The starting design is an 82-residue minibinder that lays two helices against a largely helical surface of a bacterial hemerythrin-like metal-binding protein.

Target sequence: MALISWNESLSVGVDTFDDQHKVLIGHLNALHDAMRNGKSNEIITKVLDGLVKYTVYHFTSEEKAFEQYDYPDADKHKAEHQFFTQKAIDLQKQFQAGKLFISVDVLNFLMDWVQNHILGSDAAYRSFFAGKTVKAEE

Starting binder sequence: SLTERERRRREFARRQLPIFERFLRDSEERLRDHIRENFEDDDDDGDGSDAERAAAIMLLELRKMYIAMLRARVARLRAILA

Modelled complex:
């Protein structure tokens, strides 16, 4: 899948997280576009850094809501977050050290992972957060 | 009969299990394809760059680790429904 277009099937029923998912998808699409258009390593580094930083922000936002409301499945969800975050950081480090080429296939894996995470694990908290207030992390 | 909390937990697992089973099947297929395309080619005289080889190895590792996580999730959901 070359680019992720937001659609309502990706909604998790929480406006704050839907908005954050849209921003995260934007970072993934920007990285995809930079790679496909052969942008410089300096540009790809900046885009990848933005993706990693926003991933950490978004996952932290979800995890704080899990803690605030005592979401029963929080530990399993956080384990998925830890997996993706660590692998994104590892990718970033190896790319910046010149040890790794970011292939389209690696990027497509990251995009598939994020979509599956939203459609599976994030969708699972829809009914739990119904009627609960979730505010954006500042 | 099941308690109300056990009933809700089982209903949640019934909704989630087929979703994660599909993710697992798709991921296993993509792993098999990746191995075939990058590691089972008998013509290993390819002059791909070290960075391209590193990317193929990294993706192999990523897919295997993700599959392990999906298998654990599927096993937990199945245990809830057992």
């Amino acid at each position: 899948m070359a680019l992720i277009s937001w659609n309502e099937s990706l909604s998790v029923g929480v406006d704050t997280f839907d908005d954050q998912h849209k921003v995260l998808i934007g970072h993934l699409n920007a990285l995809h576009d930079a790679m496909r258009n052969g942008k410089s390593n300096e540009i790809i580094t900046k885009v990848l850094d933005g993706l990693v930083k926003y991933t950490v922000y978004h996952f932290t936002s979800e995890e704080k809501a899990f803690e605030q409301y005592d979401y029963p499945d929080a530990d399993k969800h956080k384990a998925e977050h830890q997996f993706f975050t660590q692998k994104a950081i590892d990718l970033q480090k190896q790319f910046q050290a010149g040890k790794l080429f970011i292939s389209v296939d690696v990027l497509n894996f990251l995009m598939d992972w994020v979509q599956n995470h939203i459609l599976g694990s994030d969708a699972a908290y829809r009914s739990f957060f119904a009627g609960k207030t979730v505010k954006a992390e500042e | 009969s099941l308690t109300e909390r056990e009933r809700r937990r089982r209903e949640f697992a019934r909704r989630q299990l087929p979703i994660f089973e599909r993710f697992l099947r798709d991921s296993e297929e993509r792993l098999r394809d990746h191995i075939r395309e990058n590691f089972e080619d008998d013509d290993d005289d390819g002059d791909g760059s070290d960075a391209e080889r590193a990317a193929a190895i990294m993706l192999l590792e990523l897919r295997k680790m993700y599959i392990a996580m999906l298998r654990a999730r599927v096993a937990r959901l199945r245990a809830i429904l057992a």

On the binder's first helix, Phe12, Gln16, Phe20 and Phe23 cover the target between Asn116 and Ala124, and Arg30 pairs with target Asp112. On the second, Met58, Leu59, Leu62, Met65, Tyr66 and Met69 form a hydrophobic stripe facing target residues that include Phe83, Leu91, Phe109 and Trp113. Binder Ala51 meets a target loop at one end of this stripe, and binder Arg73 pairs with target Glu80 at the other.

All structures and outcomes here are computed predictions, not laboratory measurements. Each trial modifies the best design so far, called the parent sequence.

## Trial 1: positions 51 and 66

Ala51→Phe/Tyr66→Trp makes predicted binding much weaker. In the parent, Ala51 rests against target Phe101, and Tyr66 lies among target Phe83, Phe109 and Trp113. The variant cannot be placed reliably, so its contacts are unknown. Both substitutions add bulk at occupied sites, which suggests crowding, but neither can be singled out. Both are discarded.

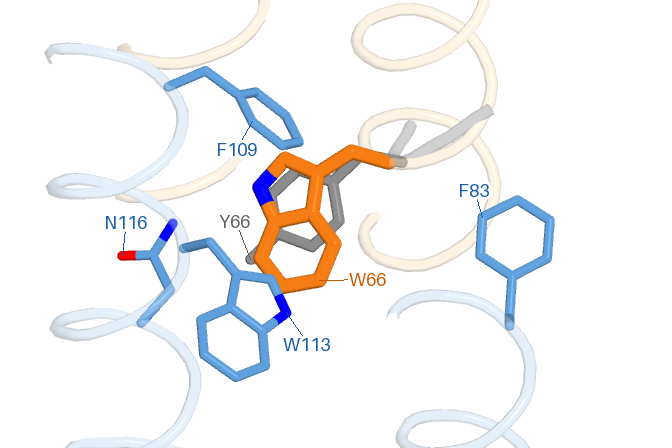
Tyr66→Trp near target Phe83, Phe109, Trp113 and Asn116, with the old side chain gray, the new one orange and target residues blue. In every panel, a dashed line is a polar contact in that particular model; the text follows the consensus of the predictions, so the two can differ.

## Trial 2: position 12

The binder bearing Phe12→Gln is predicted to hold the target better than the parent sequence. The phenylalanine leans on target Ala124, whereas the glutamine hydrogen-bonds to that residue's backbone. Binder Gln16 also gains a hydrogen bond to the backbone of target Gly120. An amide probably suits this accessible backbone better than a large ring does. Gln12 is carried forward.

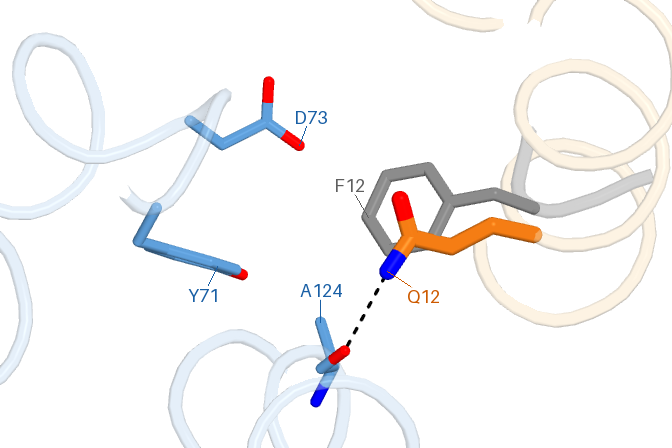
Phe12→Gln with target Tyr71, Asp73 and Ala124.

## Trial 3: position 55

Against the parent sequence, Ala55→Leu is predicted to give a much poorer binder. The alanine only grazes target Leu100, Phe101 and Val106. Leucine presses against Leu100 and Val106, but binder Phe23 loses target Gly120 and binder Leu59 loses target Phe109. These losses on both helices suggest that the extra volume displaces the binder. Alanine stays.

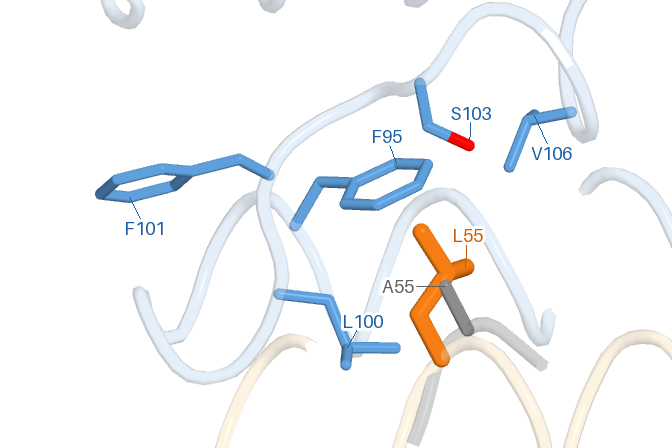
Ala55→Leu with target Phe95, Leu100, Phe101, Ser103 and Val106.

## Trial 4: position 16

For Gln16→Arg, the prediction is a severe impairment. The glutamine hydrogen-bonds to the backbone of target Gly120 and touches target Ala124, while the arginine variant yields no dependable binding geometry. A longer, charged side chain may fit poorly so near the target backbone, although no contacts are available to confirm this. Gln16 is retained.

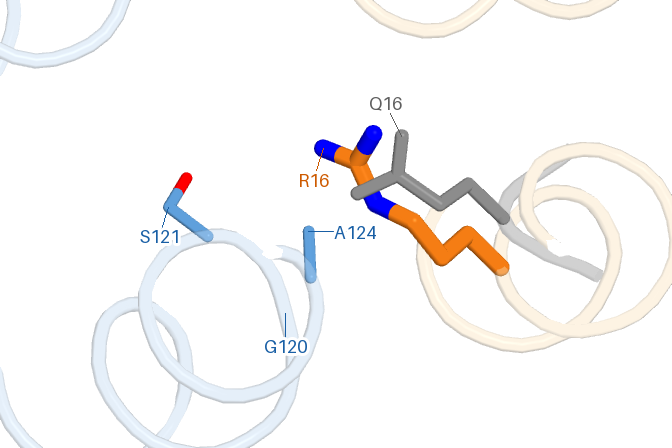
Gln16→Arg with target Gly120, Ser121 and Ala124.

## Trial 5: position 63

Arg63→Phe makes computed binding much weaker. Both side chains lie against target Phe109, so the ring finds no new partner. Elsewhere, binder Gln16 loses its hydrogen bond to target Gly120, and binder Glu37 is no longer close to the like-charged target Asp105. Arginine's flexibility, or its positive charge beside an aromatic ring, may be what suits this site, and it is kept.

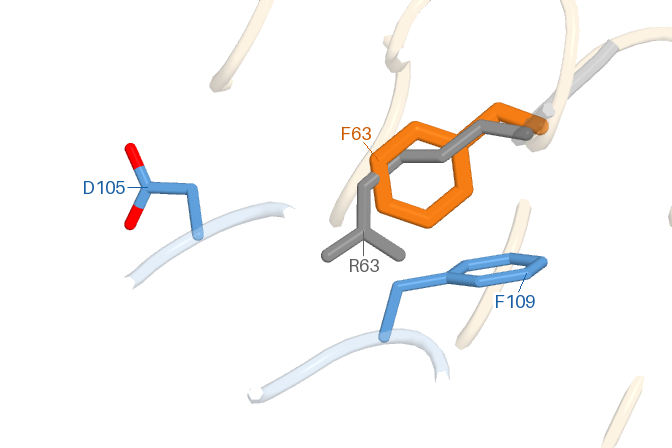
Arg63→Phe with target Asp105 and Phe109.

## Trial 6: position 23

The binder bearing Phe23→Ile is expected to bind less well than the parent sequence. The phenylalanine spans target Asn116, Leu119 and Gly120, but isoleucine reaches only Asn116. A shorter, branched side chain apparently cannot cover this stretch as a flat ring does, even though both are hydrophobic. Phe23 remains.

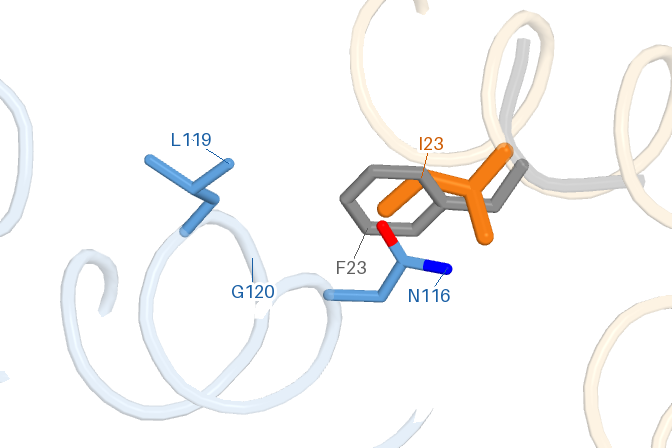
Phe23→Ile with target Asn116, Leu119 and Gly120.

## Trial 7: position 20

Relative to the parent sequence, Phe20→Met leaves a far poorer predicted binder. Methionine keeps the ring's contact with target Gly120 and adds target Leu119, while binder Tyr66 gains contact with target Asn116. Binder Phe23, however, loses Gly120. Glycine leaves a flat patch that the paired rings may cover especially well, though these small changes do not fully explain so large a decline. The substitution is dropped.

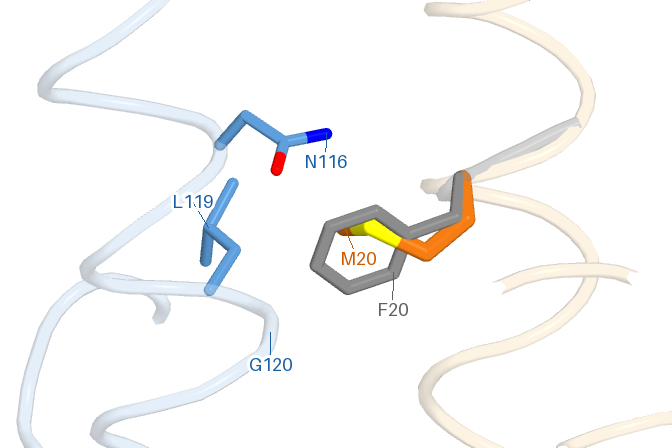
Phe20→Met with target Asn116, Leu119 and Gly120, the old binder superimposed on the new pose.

## Trial 8: position 55

Ala55→Gln is a probable impairment of binding. Where alanine scarcely reaches the target, glutamine lies against Leu100, Phe101 and Val106 and hydrogen-bonds to the target backbone at Phe101 and Ser103, as well as to the Ser103 side chain. These contacts look favorable and do not explain the result. Since leucine also fares badly, size is the likeliest common cause, perhaps partly offset here by the hydrogen bonds. Ala55 is kept.

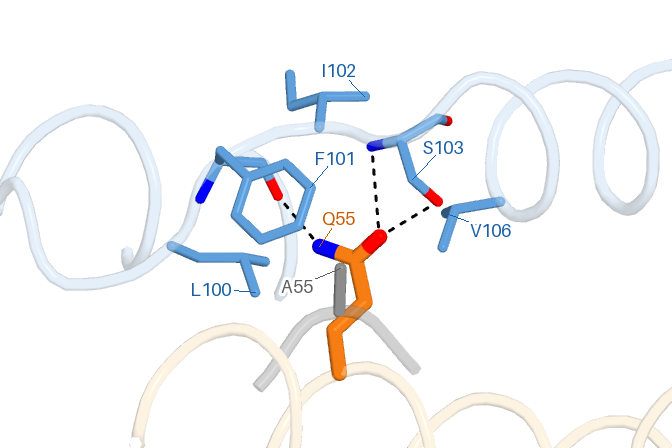
Ala55→Gln with target Leu100, Phe101, Ile102, Ser103 and Val106.

## Trial 9: positions 27 and 30

Ser27→Gln/Arg30→Lys makes predicted binding stronger. The serine has no lasting contact with the target, whereas the longer glutamine hydrogen-bonds to target Asp112. Lysine preserves the salt bridge that arginine makes with the same aspartate, and binder Gln16 slips away from target Ala124. Fuller pairing of the carboxylate is a plausible explanation, but neither substitution is tested alone. Both enter the parent sequence.

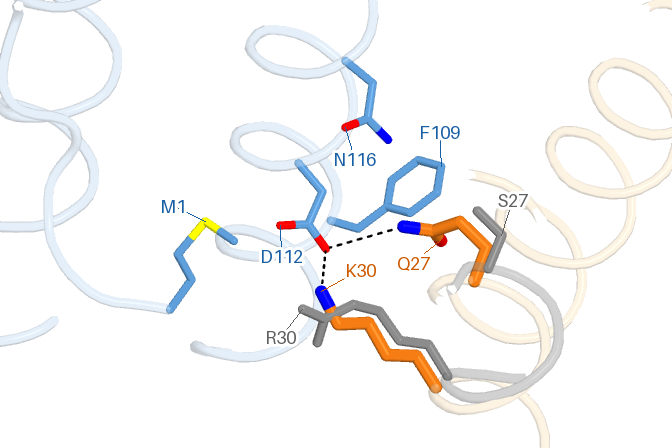
Ser27→Gln/Arg30→Lys with target Met1, Phe109, Asp112 and Asn116.

## Trial 10: position 69

The binder bearing Met69→Val is modelled as binding more weakly than the parent sequence. Methionine extends to target Glu80 and Phe83, while valine makes no consistent contact. Binder Arg76 also stops resting against target Lys76. The site seems to need reach, and valine's lower helix propensity may add to the cost. Met69 stays.

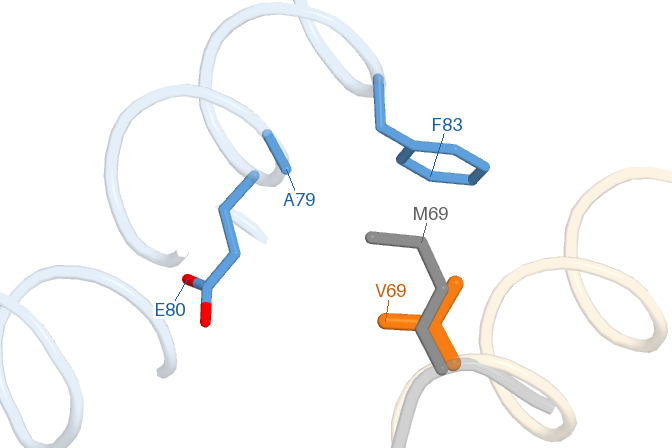
Met69→Val with target Ala79, Glu80 and Phe83.

## Trial 11: position 62

Against the parent sequence, Leu62→Ala is predicted to give a better binder. Alanine still touches target Lys87 and Phe109, as leucine does, and binder Ala55 now settles against target Leu100. Removing bulk may let the second helix sit more snugly, closing a gap at position 55 that larger side chains fill only at a cost. Ala62 is carried forward.

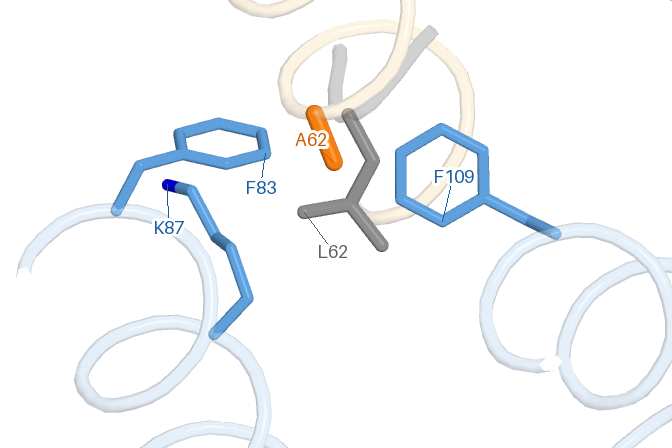
Leu62→Ala with target Phe83, Lys87 and Phe109.

## Trial 12: position 63

With Arg63→Tyr, the predicted effect on binding is an impairment. Tyrosine meets target Phe109, as arginine does, and no other contact changes to account for the decline. Both aromatic replacements thus fall short of their parents, consistent with a preference for a flexible, positively charged side chain here. Arg63 is retained.

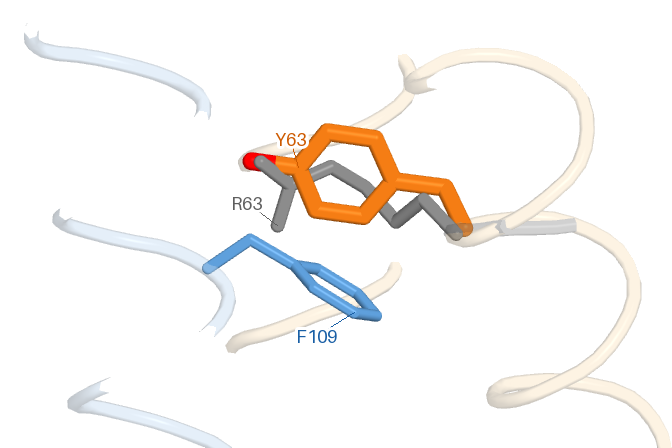
Arg63→Tyr with target Phe109.

## Trial 13: position 76

Arg76→Glu makes little difference to predicted binding. The arginine forms a salt bridge with target Asp73 but lies against the like-charged target Lys76. Glutamate pairs with that lysine instead and gives up Asp73, while binder Arg73 now sits close to the lysine. Each arrangement combines attraction with repulsion, so the exchange probably cancels out. The parent keeps Arg76.

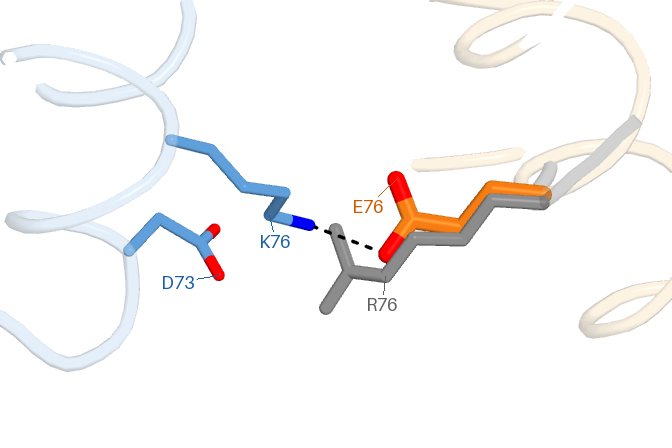
Arg76→Glu with target Asp73 and Lys76.

## Trial 14: positions 23 and 37

The binder bearing Phe23→Ile/Glu37→Arg is expected to bind about as well as the parent sequence. Isoleucine again keeps target Asn116 and loses Leu119 and Gly120. At position 37, a glutamate near the like-charged target Asp105 becomes an arginine that forms a salt bridge with it. This may compensate for the isoleucine, which is unfavorable alone in trial 6, but the parent has since changed and Arg37 is never tested separately. Neither is adopted.

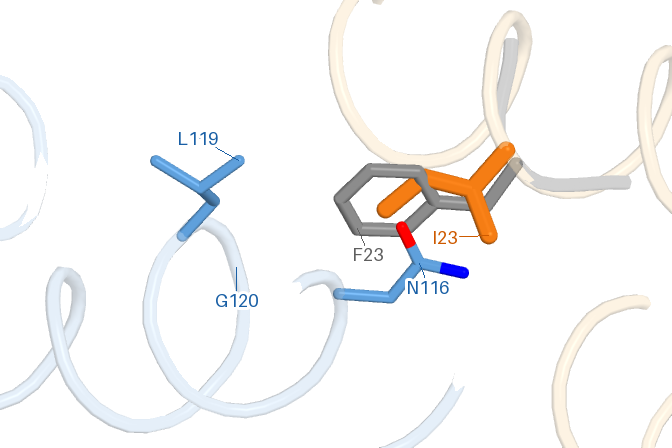
Phe23→Ile with target Asn116, Leu119 and Gly120.

## Trial 15: position 58

Compared with the parent sequence, Met58→Phe leaves predicted affinity essentially unchanged. The ring keeps methionine's contacts with target Leu91 and Leu100 and extends to target Lys87, Asp90 and Val106. Binder Ala54 also reaches Leu100. The site evidently has room, but covering charged residues with a nonpolar ring may bring little benefit. Met58 remains.

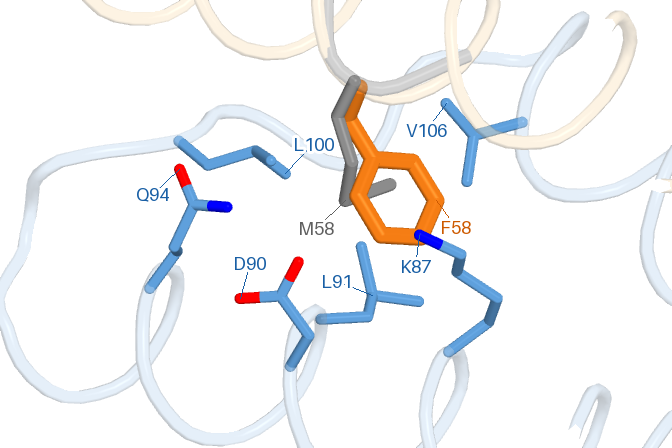
Met58→Phe with target Lys87, Asp90, Leu91, Gln94, Leu100 and Val106.

## Trial 16: positions 49 and 58

Ser49→Thr/Met58→Phe is probably neutral for binding. Neither serine nor threonine at position 49, in the binder's loop, engages the target steadily. Phe58 makes the same broader contacts as before and binder Ala54 again meets target Leu100, while binder Leu59 loses target Val106. Since Phe58 alone is also neutral, threonine appears to add little. Neither is carried forward.

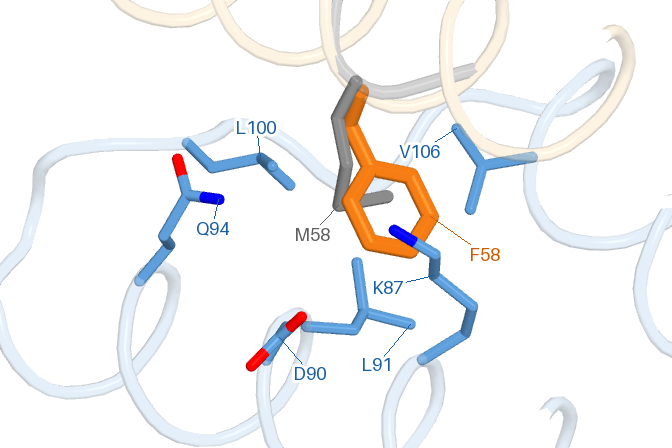
Met58→Phe with target Lys87, Asp90, Leu91, Gln94, Leu100 and Val106.

## The resulting design

The best design is the product of trial 11 and carries Phe12→Gln/Ser27→Gln/Arg30→Lys/Leu62→Ala. It is predicted to bind far better than the starting design, with a confidently modelled interface.

Final binder sequence: SLTERERRRREQARRQLPIFERFLRDQEEKLRDHIRENFEDDDDDGDGSDAERAAAIMLLEARKMYIAMLRARVARLRAILA

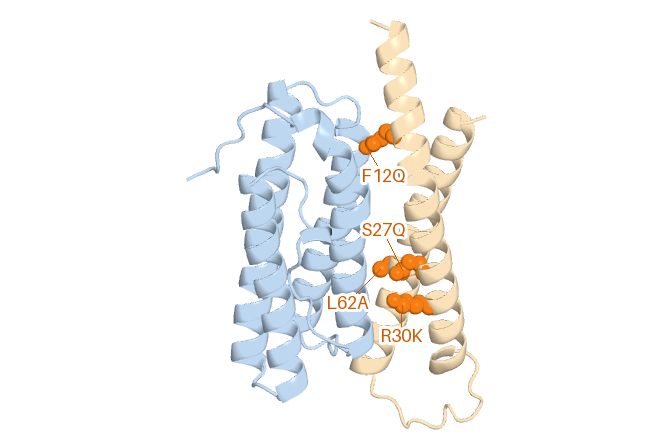
The whole final complex, with the target pale blue, the binder pale orange and the side chains that differ from the start as orange spheres.

Along the binder's first helix, the predictions favor an amide at position 12 for the backbone of target Ala124, and phenylalanines at 20 and 23 over target Gly120. They favor Gln27 and Lys30 together near target Asp112, and glutamine over arginine at 16, although neither of these glutamines keeps a steady contact in the final model.

Along the second helix, they favor alanine at 55 and 62, arginine at 63 beside target Phe109, and methionine's reach at 69. Position 58 accepts methionine or phenylalanine. Binder Leu59, Met65 and Tyr66 supply hydrophobic contact across target Phe83, Phe109 and Trp113, and binder Arg73 pairs with target Glu80, though none is varied alone. Either charge serves at binder position 76, while a positive charge at 37, facing target Asp105, remains an unconfirmed possibility.

The predictions disfavor added bulk at 55, enlarging 51 and 66 together, aromatic rings at 63, a short side chain at 69, and replacing either ring at 20 or 23 on its own. Overall, they favor a close fit of both helices, with well-placed polar partners, over simply adding contacts.